Scientist: How does a nanobody grip a surface made mostly of loops, where exposed hydrophobic side chains lie among acids and lysines? That is the problem at this site on tyrosine-protein phosphatase yvh1 isoform X1 from Copidosoma floridanum.

Target: MHGYVYIHITQIKCKRCRSLLFTEEASPPLDSHGQLIKAGERSTKCNSDVPEECLFLAEENMPDWVQEVVDRENWIKGKLYCPLCHARIGSFDFVSTKKCNCGEYVPPPIRITYSKVDSPHR

Starting nanobody: QVQLVETGGGLVQAGGSLRLSCATSGFDISKYATGWYRQAPGKERELVASIFTSGKIKYADSVKGRFTISRDNAKNTISLEMNSLKPDDTAVYYCNIRIFGPYGGNNWGQGTQVTVSS

The two are predicted to dock like this:
């Protein structure tokens, strides 16, 4: 007897217009040290109790709409806007060497601002 | 310490070829996105080619079909074969390792000049 296994795909949506920005399956969210953020967990800044303001994405897994902006900006740096309503969503920086709060890690290059999206990682 | 040294630049006539090499030390290049950027006088630095950790390769539209990026993990080298060079390819070329995580820091080389005469 075989049953269906339904994977729970957690969706990250624009807070303003509710359009789908990406799924956690396709674009796994990372913390500032590049570690996977599990669904339902609160992220904090490294070596701190202060809540993290952003989730991060790796370049290998960026959503297509992010890829289009990154390509247009020559893989340097720029701002990210919702592809439907143009609300500010985050930013990217591929050339920075700025380290995180603990001084030991350079965060992943794509930053999504928690206050601009509906996400289970708040 | 992470170090990157670019070699292979020079003066070449339009239509010619060059091979750039980037010697790296201090890390395992197979674990990071690696690539080449360039900067012409008065312009912003721009991506030329990148190899992601997955092995996927990205080229800037302006160099597709003419440039080939490769890496040799055993020799810790990243290479850029440049064919059918145009005057617009004139720039300083920089090797780059996108080191995120504990090895972050100086992830650029000093650059090597490529000059393409018409």
């Amino acid at each position: 007897m075989h049953g269906y296994v339904y994977i729970h795909i957690t969706q990250i949506k624009c807070k303003r217009c509710r359009s789908l920005l990406f799924t956690e399956e396709a674009s796994p969210p990372l913390d500032s040290h590049g570690q996977l953020i599990k669904a339902g967990e609160r992220s904090t800044k490294c070596n701190s109790d202060v809540p993290e303001e952003c989730l991060f994405l790796a370049e290998e897994n960026m959503p297509d709409w992010v890829q289009e902006v990154v390509d247009r900006e020559n893989w340097i740096k720029g701002k990210l806007y919702c592809p439907l309503c143009h609300a500010r969503i985050g930013s990217f920086d591929f050339v920075s060497t700025k380290k995180c709060n603990c001084g030991e890690y350079v965060p992943p290059p794509i930053r999504i601002t928690y206050s601009k999206v509906d996400s289970p990682h708040r | 310490q992470v170090q990157l040294v670019e070699t292979g630049g020079g003066l070449v006539q339009a239509g010619g070829s060059l091979r750039l090499s980037c010697a790296t030390s201090g890390f395992d290049i197979s674990k990071y996105a690696t690539g080449w950027y360039r900067q012409a006088p008065g312009k912003e630095r721009e991506l030329v080619a990148s190899i992601f950790t997955s092995g996927k390769i990205k080229y800037a539209d302006s160099v597709k079909g003419r440039f080939t990026i490769s890496r040799d993990n055993a020799k810790n080298t990243i290479s850029l074969e440049m064919n059918s060079l145009k005057p617009d390819d004139t720039a300083v070329y920089y090797c780059n390792i996108r080191i995120f995580g504990p090895y972050g820091g100086n992830n650029w080389g000093q650059g090597t000049q490529v000059t393409v005469s018409s």

Colleague: The complexes we discuss are models, so every structure and outcome is computed rather than measured. Numbering is sequential along each chain. Initially, the binder's framework covers target Trp75, Ile76 and Val95, CDR2 meets target Glu59, Glu60 and Asp71, and CDR3 lies along the target's loop from Phe94 to Pro108.

Scientist: Is Phe52Leu, in CDR2, an improvement?

Colleague: No, predicted binding is neither better nor worse. Leucine keeps the ring's packing against target Glu59 and Trp75 and gives up Glu60, so a smaller hydrophobic group seems sufficient. The starting design remains the parent, our best so far.

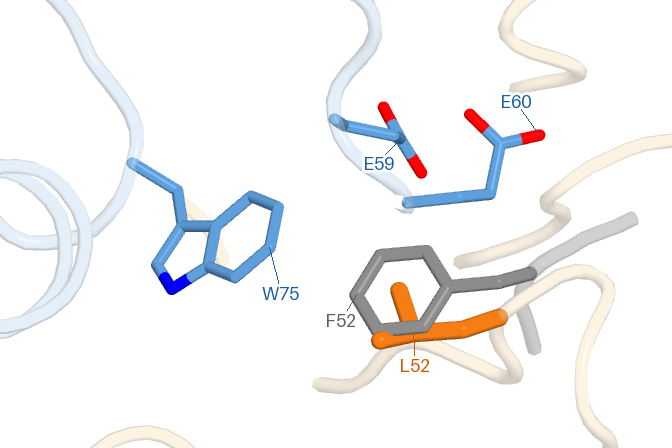
Phe52Leu beside target Glu59, Glu60 and Trp75, with the old side chain gray, the new one orange and target residues blue. Dashes in these pictures mark polar contacts in a single prediction; the description keeps to bonds found in a majority of the models.

Scientist: If the parent acquires Pro102Arg in CDR3, which way does binding move?

Colleague: Upward, the models suggest. Arginine rests against target Tyr105 as proline does, and adds a salt bridge to target Glu104, a plausible source of the gain. This becomes the parent.

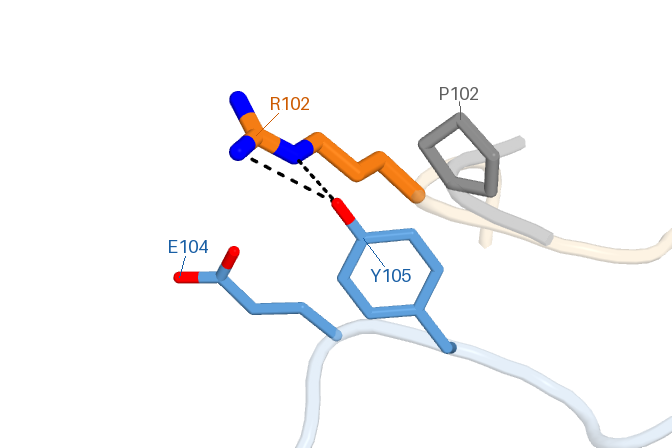
Pro102Arg with target Glu104 and Tyr105.

Scientist: Would Arg98Tyr + Arg102Leu, both in CDR3, bind less well?

Colleague: Yes, far less well by prediction, with no reliable placement on the target. In the parent, binder Arg98 hydrogen-bonds to the backbone of target Asp93 and Ser96 and lies against Phe94. Tyrosine cannot match arginine's several donors, and leucine cannot bridge to target Glu104. Either loss could matter.

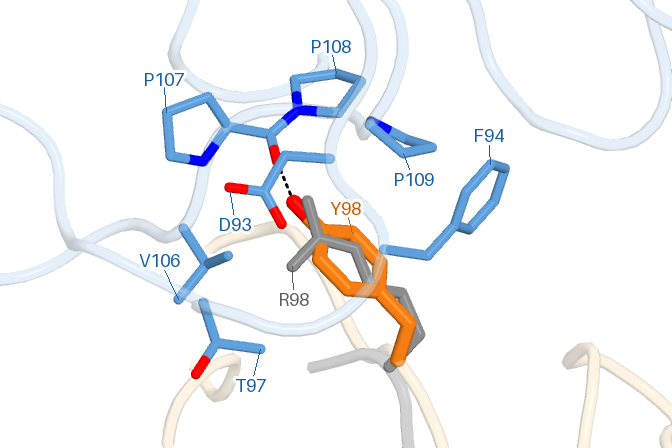
Arg98Tyr near target Asp93, Phe94 and Pro107.

Scientist: Is Gly101Phe + Asn107Leu, in the same loop, weaker or stronger?

Colleague: Weaker, the prediction says. Binder Gly101 makes a backbone hydrogen bond with target Val106, whereas phenylalanine only grazes target Glu104 and Tyr105. Leucine loses asparagine's contact with target Thr97, and framework packing on target Trp75 and Ile76 thins. The extra hydrophobic surface apparently finds nowhere to settle.

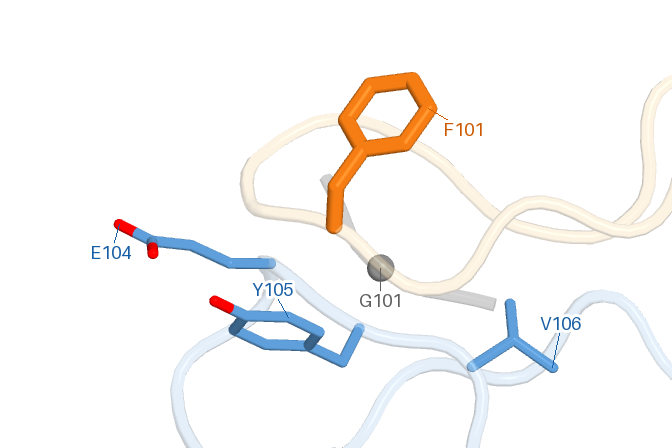
Gly101Phe beside target Glu104, Tyr105 and Val106.

Scientist: Is binding better after Ser54Tyr + Arg98Tyr, or not?

Colleague: It is predicted to be far worse, without a convincing complex. Ser54 in CDR2 hydrogen-bonds to target Glu60, an arrangement a bulky ring may disrupt. Both designs carrying Arg98Tyr fare very badly, which casts suspicion on it, though neither isolates it.

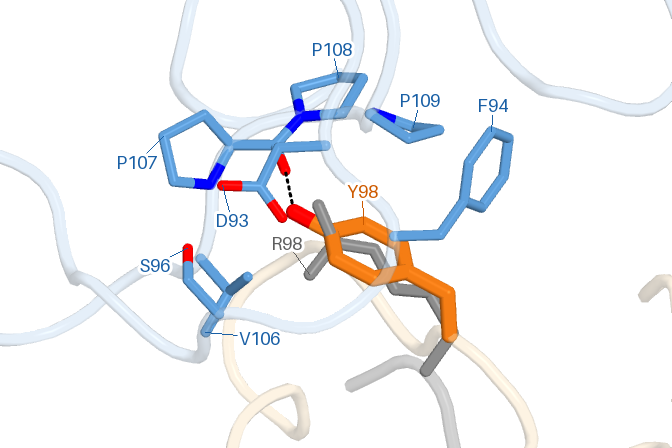
Arg98Tyr near target Asp93, Phe94 and Ser96.

Scientist: Suppose Phe100Pro is present in CDR3. Is this a poorer binder?

Colleague: Yes, a much poorer one computationally, with no dependable binding position. The phenylalanine lies against target Pro107, Pro108 and Pro109, and aromatic faces pair well with proline rings. A proline in its place offers less reach and constrains the backbone, and both may hurt.

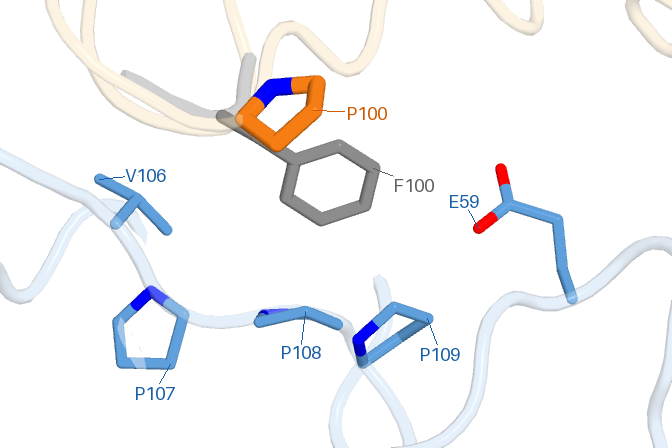
Phe100Pro near target Pro107, Pro108 and Pro109.

Scientist: Does Lys58Asp + Phe100Met improve matters?

Colleague: No, it is a large predicted regression, and the docking is uncertain. Lys58 in CDR2 forms a salt bridge with target Asp71 and leans on Trp75, so aspartate would put like charges together. Methionine is hydrophobic but lacks a flat face for the target's prolines. The two effects cannot be separated.

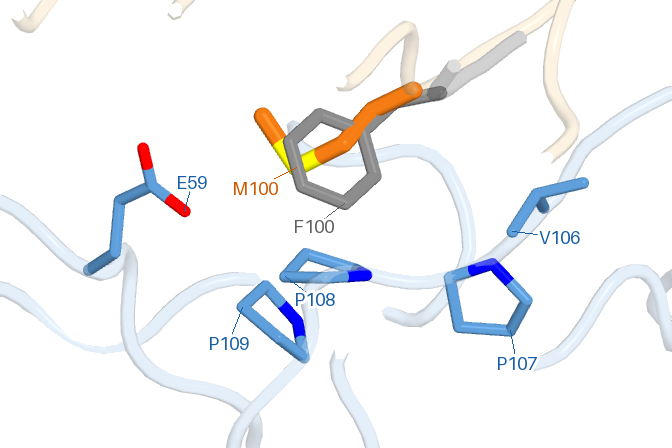
Phe100Met near target Pro107, Pro108 and Pro109.

Scientist: Where does Lys31Tyr, in CDR1, take binding?

Colleague: Downward, in the prediction. Neither side chain touches the target consistently. Framework Arg45 loses its packing on target Ile76, but the contacts do not explain why.

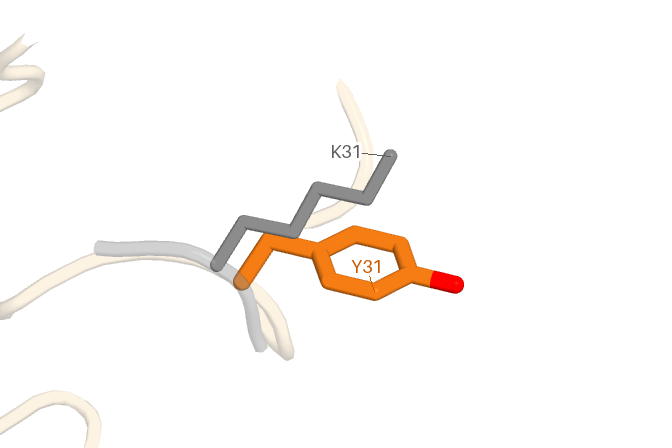
Lys31Tyr, with no target residue close enough to draw.

Scientist: Would Ser30Asn + Phe100Pro bind less well than the parent?

Colleague: Yes, less well as modelled. CDR1 position 30 makes no lasting contact either way. This time a complex forms, with binder Pro100 against target Val106 instead of the three prolines. Binder Gly101 loses its backbone bond and Arg102 its salt bridge, suggesting that proline disturbs the neighboring loop. Why the penalty is milder than with Phe100Pro alone is unclear.

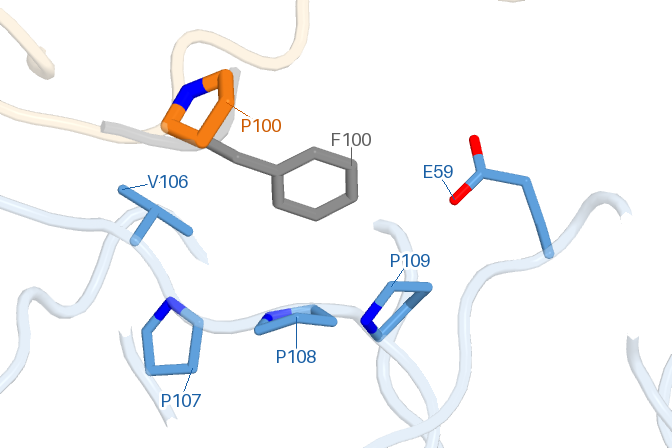
Phe100Pro with target Val106 and Pro107 through Pro109.

Scientist: Is Lys58Tyr + Tyr103Phe weaker or stronger?

Colleague: Weaker, by prediction. Binder Tyr58 loses the salt bridge to target Asp71 and only brushes Trp75. In CDR3, phenylalanine gives up tyrosine's faint contacts with target Lys99 and Glu104. The nanobody also shifts and loses packing elsewhere, so the cost may be spread across the interface.

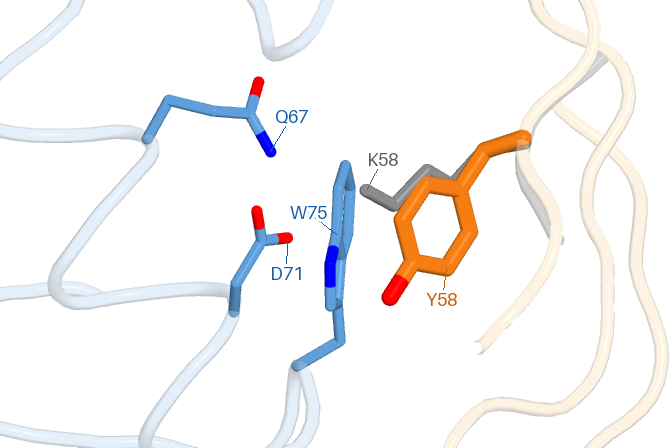
Lys58Tyr near target Gln67, Asp71 and Trp75.

Scientist: Is binding any better after Lys58Asn + Gly101Ile?

Colleague: No, it is computed to be worse. Asparagine keeps contact with target Trp75 but forms no salt bridge to Asp71. Isoleucine touches target Lys99 in place of glycine's backbone bond to Val106. The new packing seems not to repay the lost polar contacts.

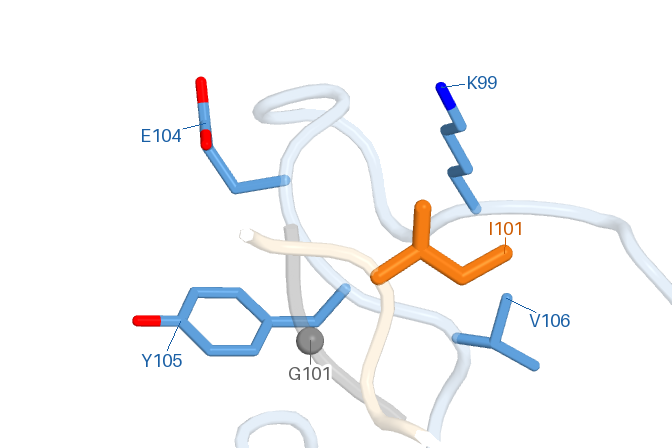
Gly101Ile near target Lys99, Glu104 and Val106.

Scientist: Suppose CDR3 carries Gly101Leu + Gly104Arg. Is it a poorer binder?

Colleague: Yes, far poorer in the models, which yield no trustworthy complex. Glycines permit turns that other residues resist, so replacing two may distort the loop. Binder Gly104 also just reaches target Lys99, which could repel an arginine.

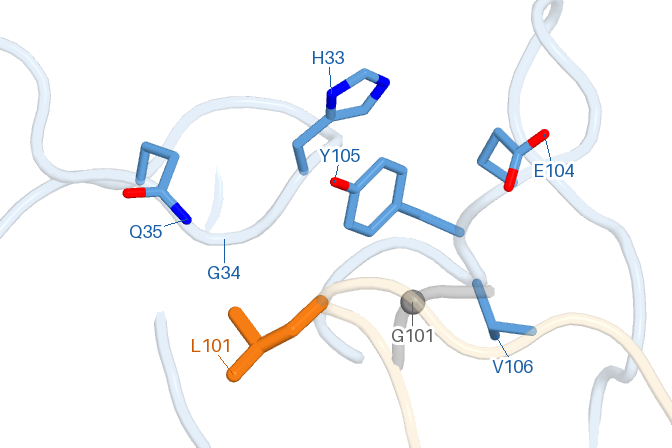
Gly101Leu near target Glu104, Tyr105 and Val106.

Scientist: Does Lys31Tyr + Ile99Gly represent an improvement?

Colleague: Yes, a large predicted one, and it becomes the parent. In CDR3, Ile99 only skims target Val106, while Gly99 makes a backbone-to-backbone hydrogen bond with target Ser96. Removing the branched side chain may let the chains approach. The gain comes even though binder Arg102 loses its salt bridge and Phe100 loses target Pro107. Binder Tyr31 still has no stable contact and is unfavorable alone, so glycine is the likelier cause.

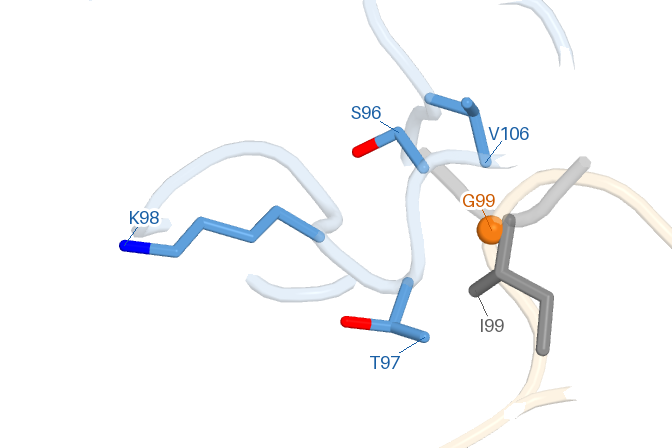
Ile99Gly with target Ser96, Thr97, Lys98 and Val106, the old binder laid onto the new pose.

Scientist: If this parent acquires Tyr32Asn + Arg98Glu, which way does binding go?

Colleague: Sharply downward, in the prediction, with no credible docking. Tyr32 in CDR1 hydrogen-bonds to target Lys99 and packs against it and Val106, probably beyond asparagine's reach. Binder Arg98 now bonds to the backbone of target Asp93 and Pro107 and lies against Phe94, Val106 and Pro109. Glutamate cannot donate those bonds.

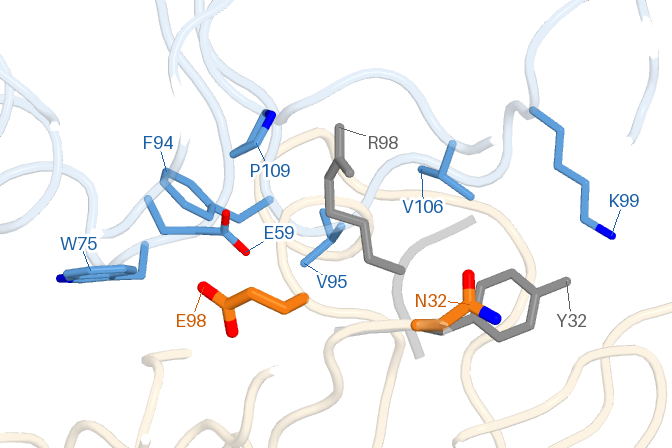
Tyr32Asn + Arg98Glu near target Phe94, Lys99 and Val106, the variant laid onto the earlier design's pose.

Scientist: Would Lys56Ser + Gly99Ile bind less well?

Colleague: Yes, it is expected to bind far less well. Restoring isoleucine removes the backbone bond to target Ser96. In CDR2, Ser56 loses lysine's marginal contact with target Glu60, and Ser54 loses its hydrogen bond there. The result supports glycine at binder position 99, though Lys56Ser may share the cost.

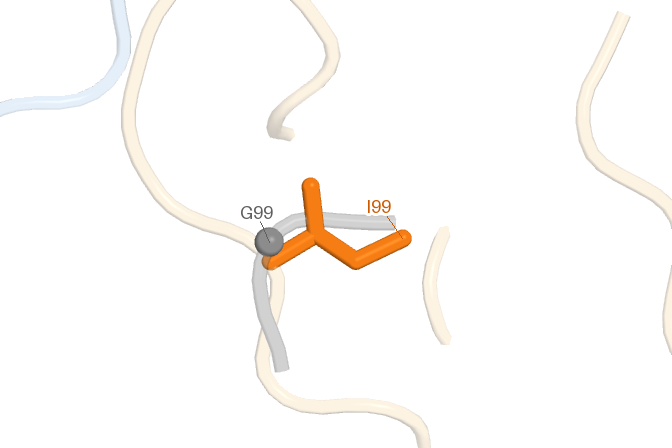
Gly99Ile, the old binder laid onto the new pose, with no target residue close enough to draw.

Scientist: Is Tyr103Gly weaker or stronger?

Colleague: Weaker, as computed. The tyrosine has no persistent contact in this parent, and glycine gains a backbone bond to target Glu104, so the contacts do not explain the decline. Perhaps the loop becomes too loose.

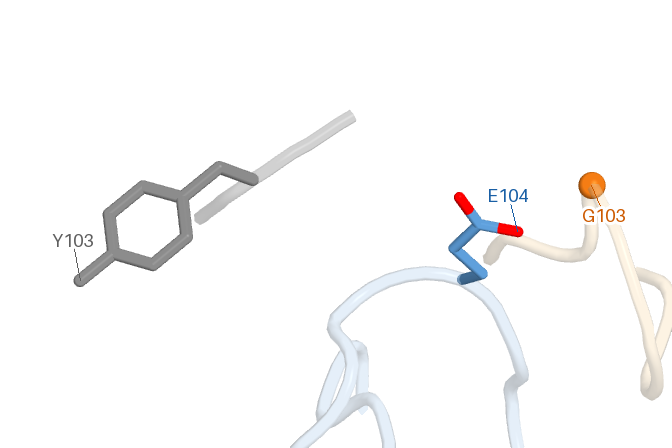
Tyr103Gly with target Glu104, the old binder laid onto the new pose.

Scientist: Is binding better after Arg102Asp + Tyr103Gly, or not?

Colleague: Better, the models say, and both replacements are kept. Binder Gly103 now brushes target Thr97 and Lys98, and binder Gly105 gains a backbone hydrogen bond to Thr97, while binder Lys58 loses its salt bridge. Since Tyr103Gly alone is unfavorable, Arg102Asp makes the difference in this setting. Neither arginine nor aspartate holds a contact here, but a negative charge might suit the target's Lys98 and Lys99.

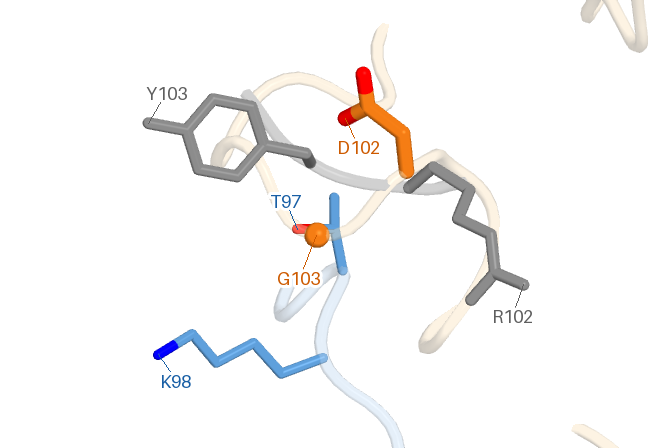
Arg102Asp + Tyr103Gly with target Thr97 and Lys98.

Scientist: Which design is best overall?

Colleague: That last one, carrying Lys31Tyr + Ile99Gly + Pro102Asp + Tyr103Gly relative to the start. It is predicted to bind far better than the starting nanobody, with a confidently modelled interface.

Final sequence: QVQLVETGGGLVQAGGSLRLSCATSGFDISYYATGWYRQAPGKERELVASIFTSGKIKYADSVKGRFTISRDNAKNTISLEMNSLKPDDTAVYYCNIRGFGDGGGNNWGQGTQVTVSS

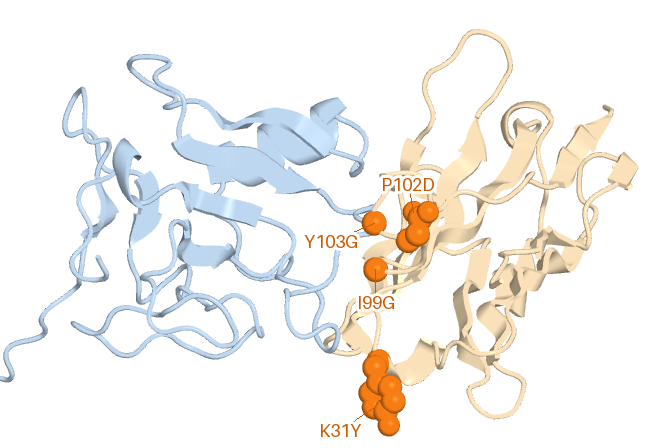
The whole final complex, with the target pale blue, the binder pale orange and side chains that differ from the start as orange spheres.

Scientist: So what does this target want from a binder?

Colleague: The predictions favor hydrophobic cover for target Trp75, Ile76 and Val95, supplied by binder Tyr37, Leu47 and Trp108, with phenylalanine or leucine at 52. They favor a small hydrogen-bonding residue at 54 for target Glu60, an aromatic at 32 against target Lys99, and arginine at 98 to bond with the target's backbone, although these three are only ever changed in pairs. In CDR3, they favor glycine at 99 for backbone pairing with target Ser96, and Asp102 together with Gly103.

Designs fare worse with proline at binder position 100, and in combinations that add bulk at 101 or replace Lys58, so the predictions support keeping Phe100, Gly101 and Lys58. The final design retains neither earlier salt bridge, to target Asp71 or Glu104. Overall, the models favor a CDR3 that can lie close to the target's backbone, and give little reason to crowd it with larger hydrophobic side chains.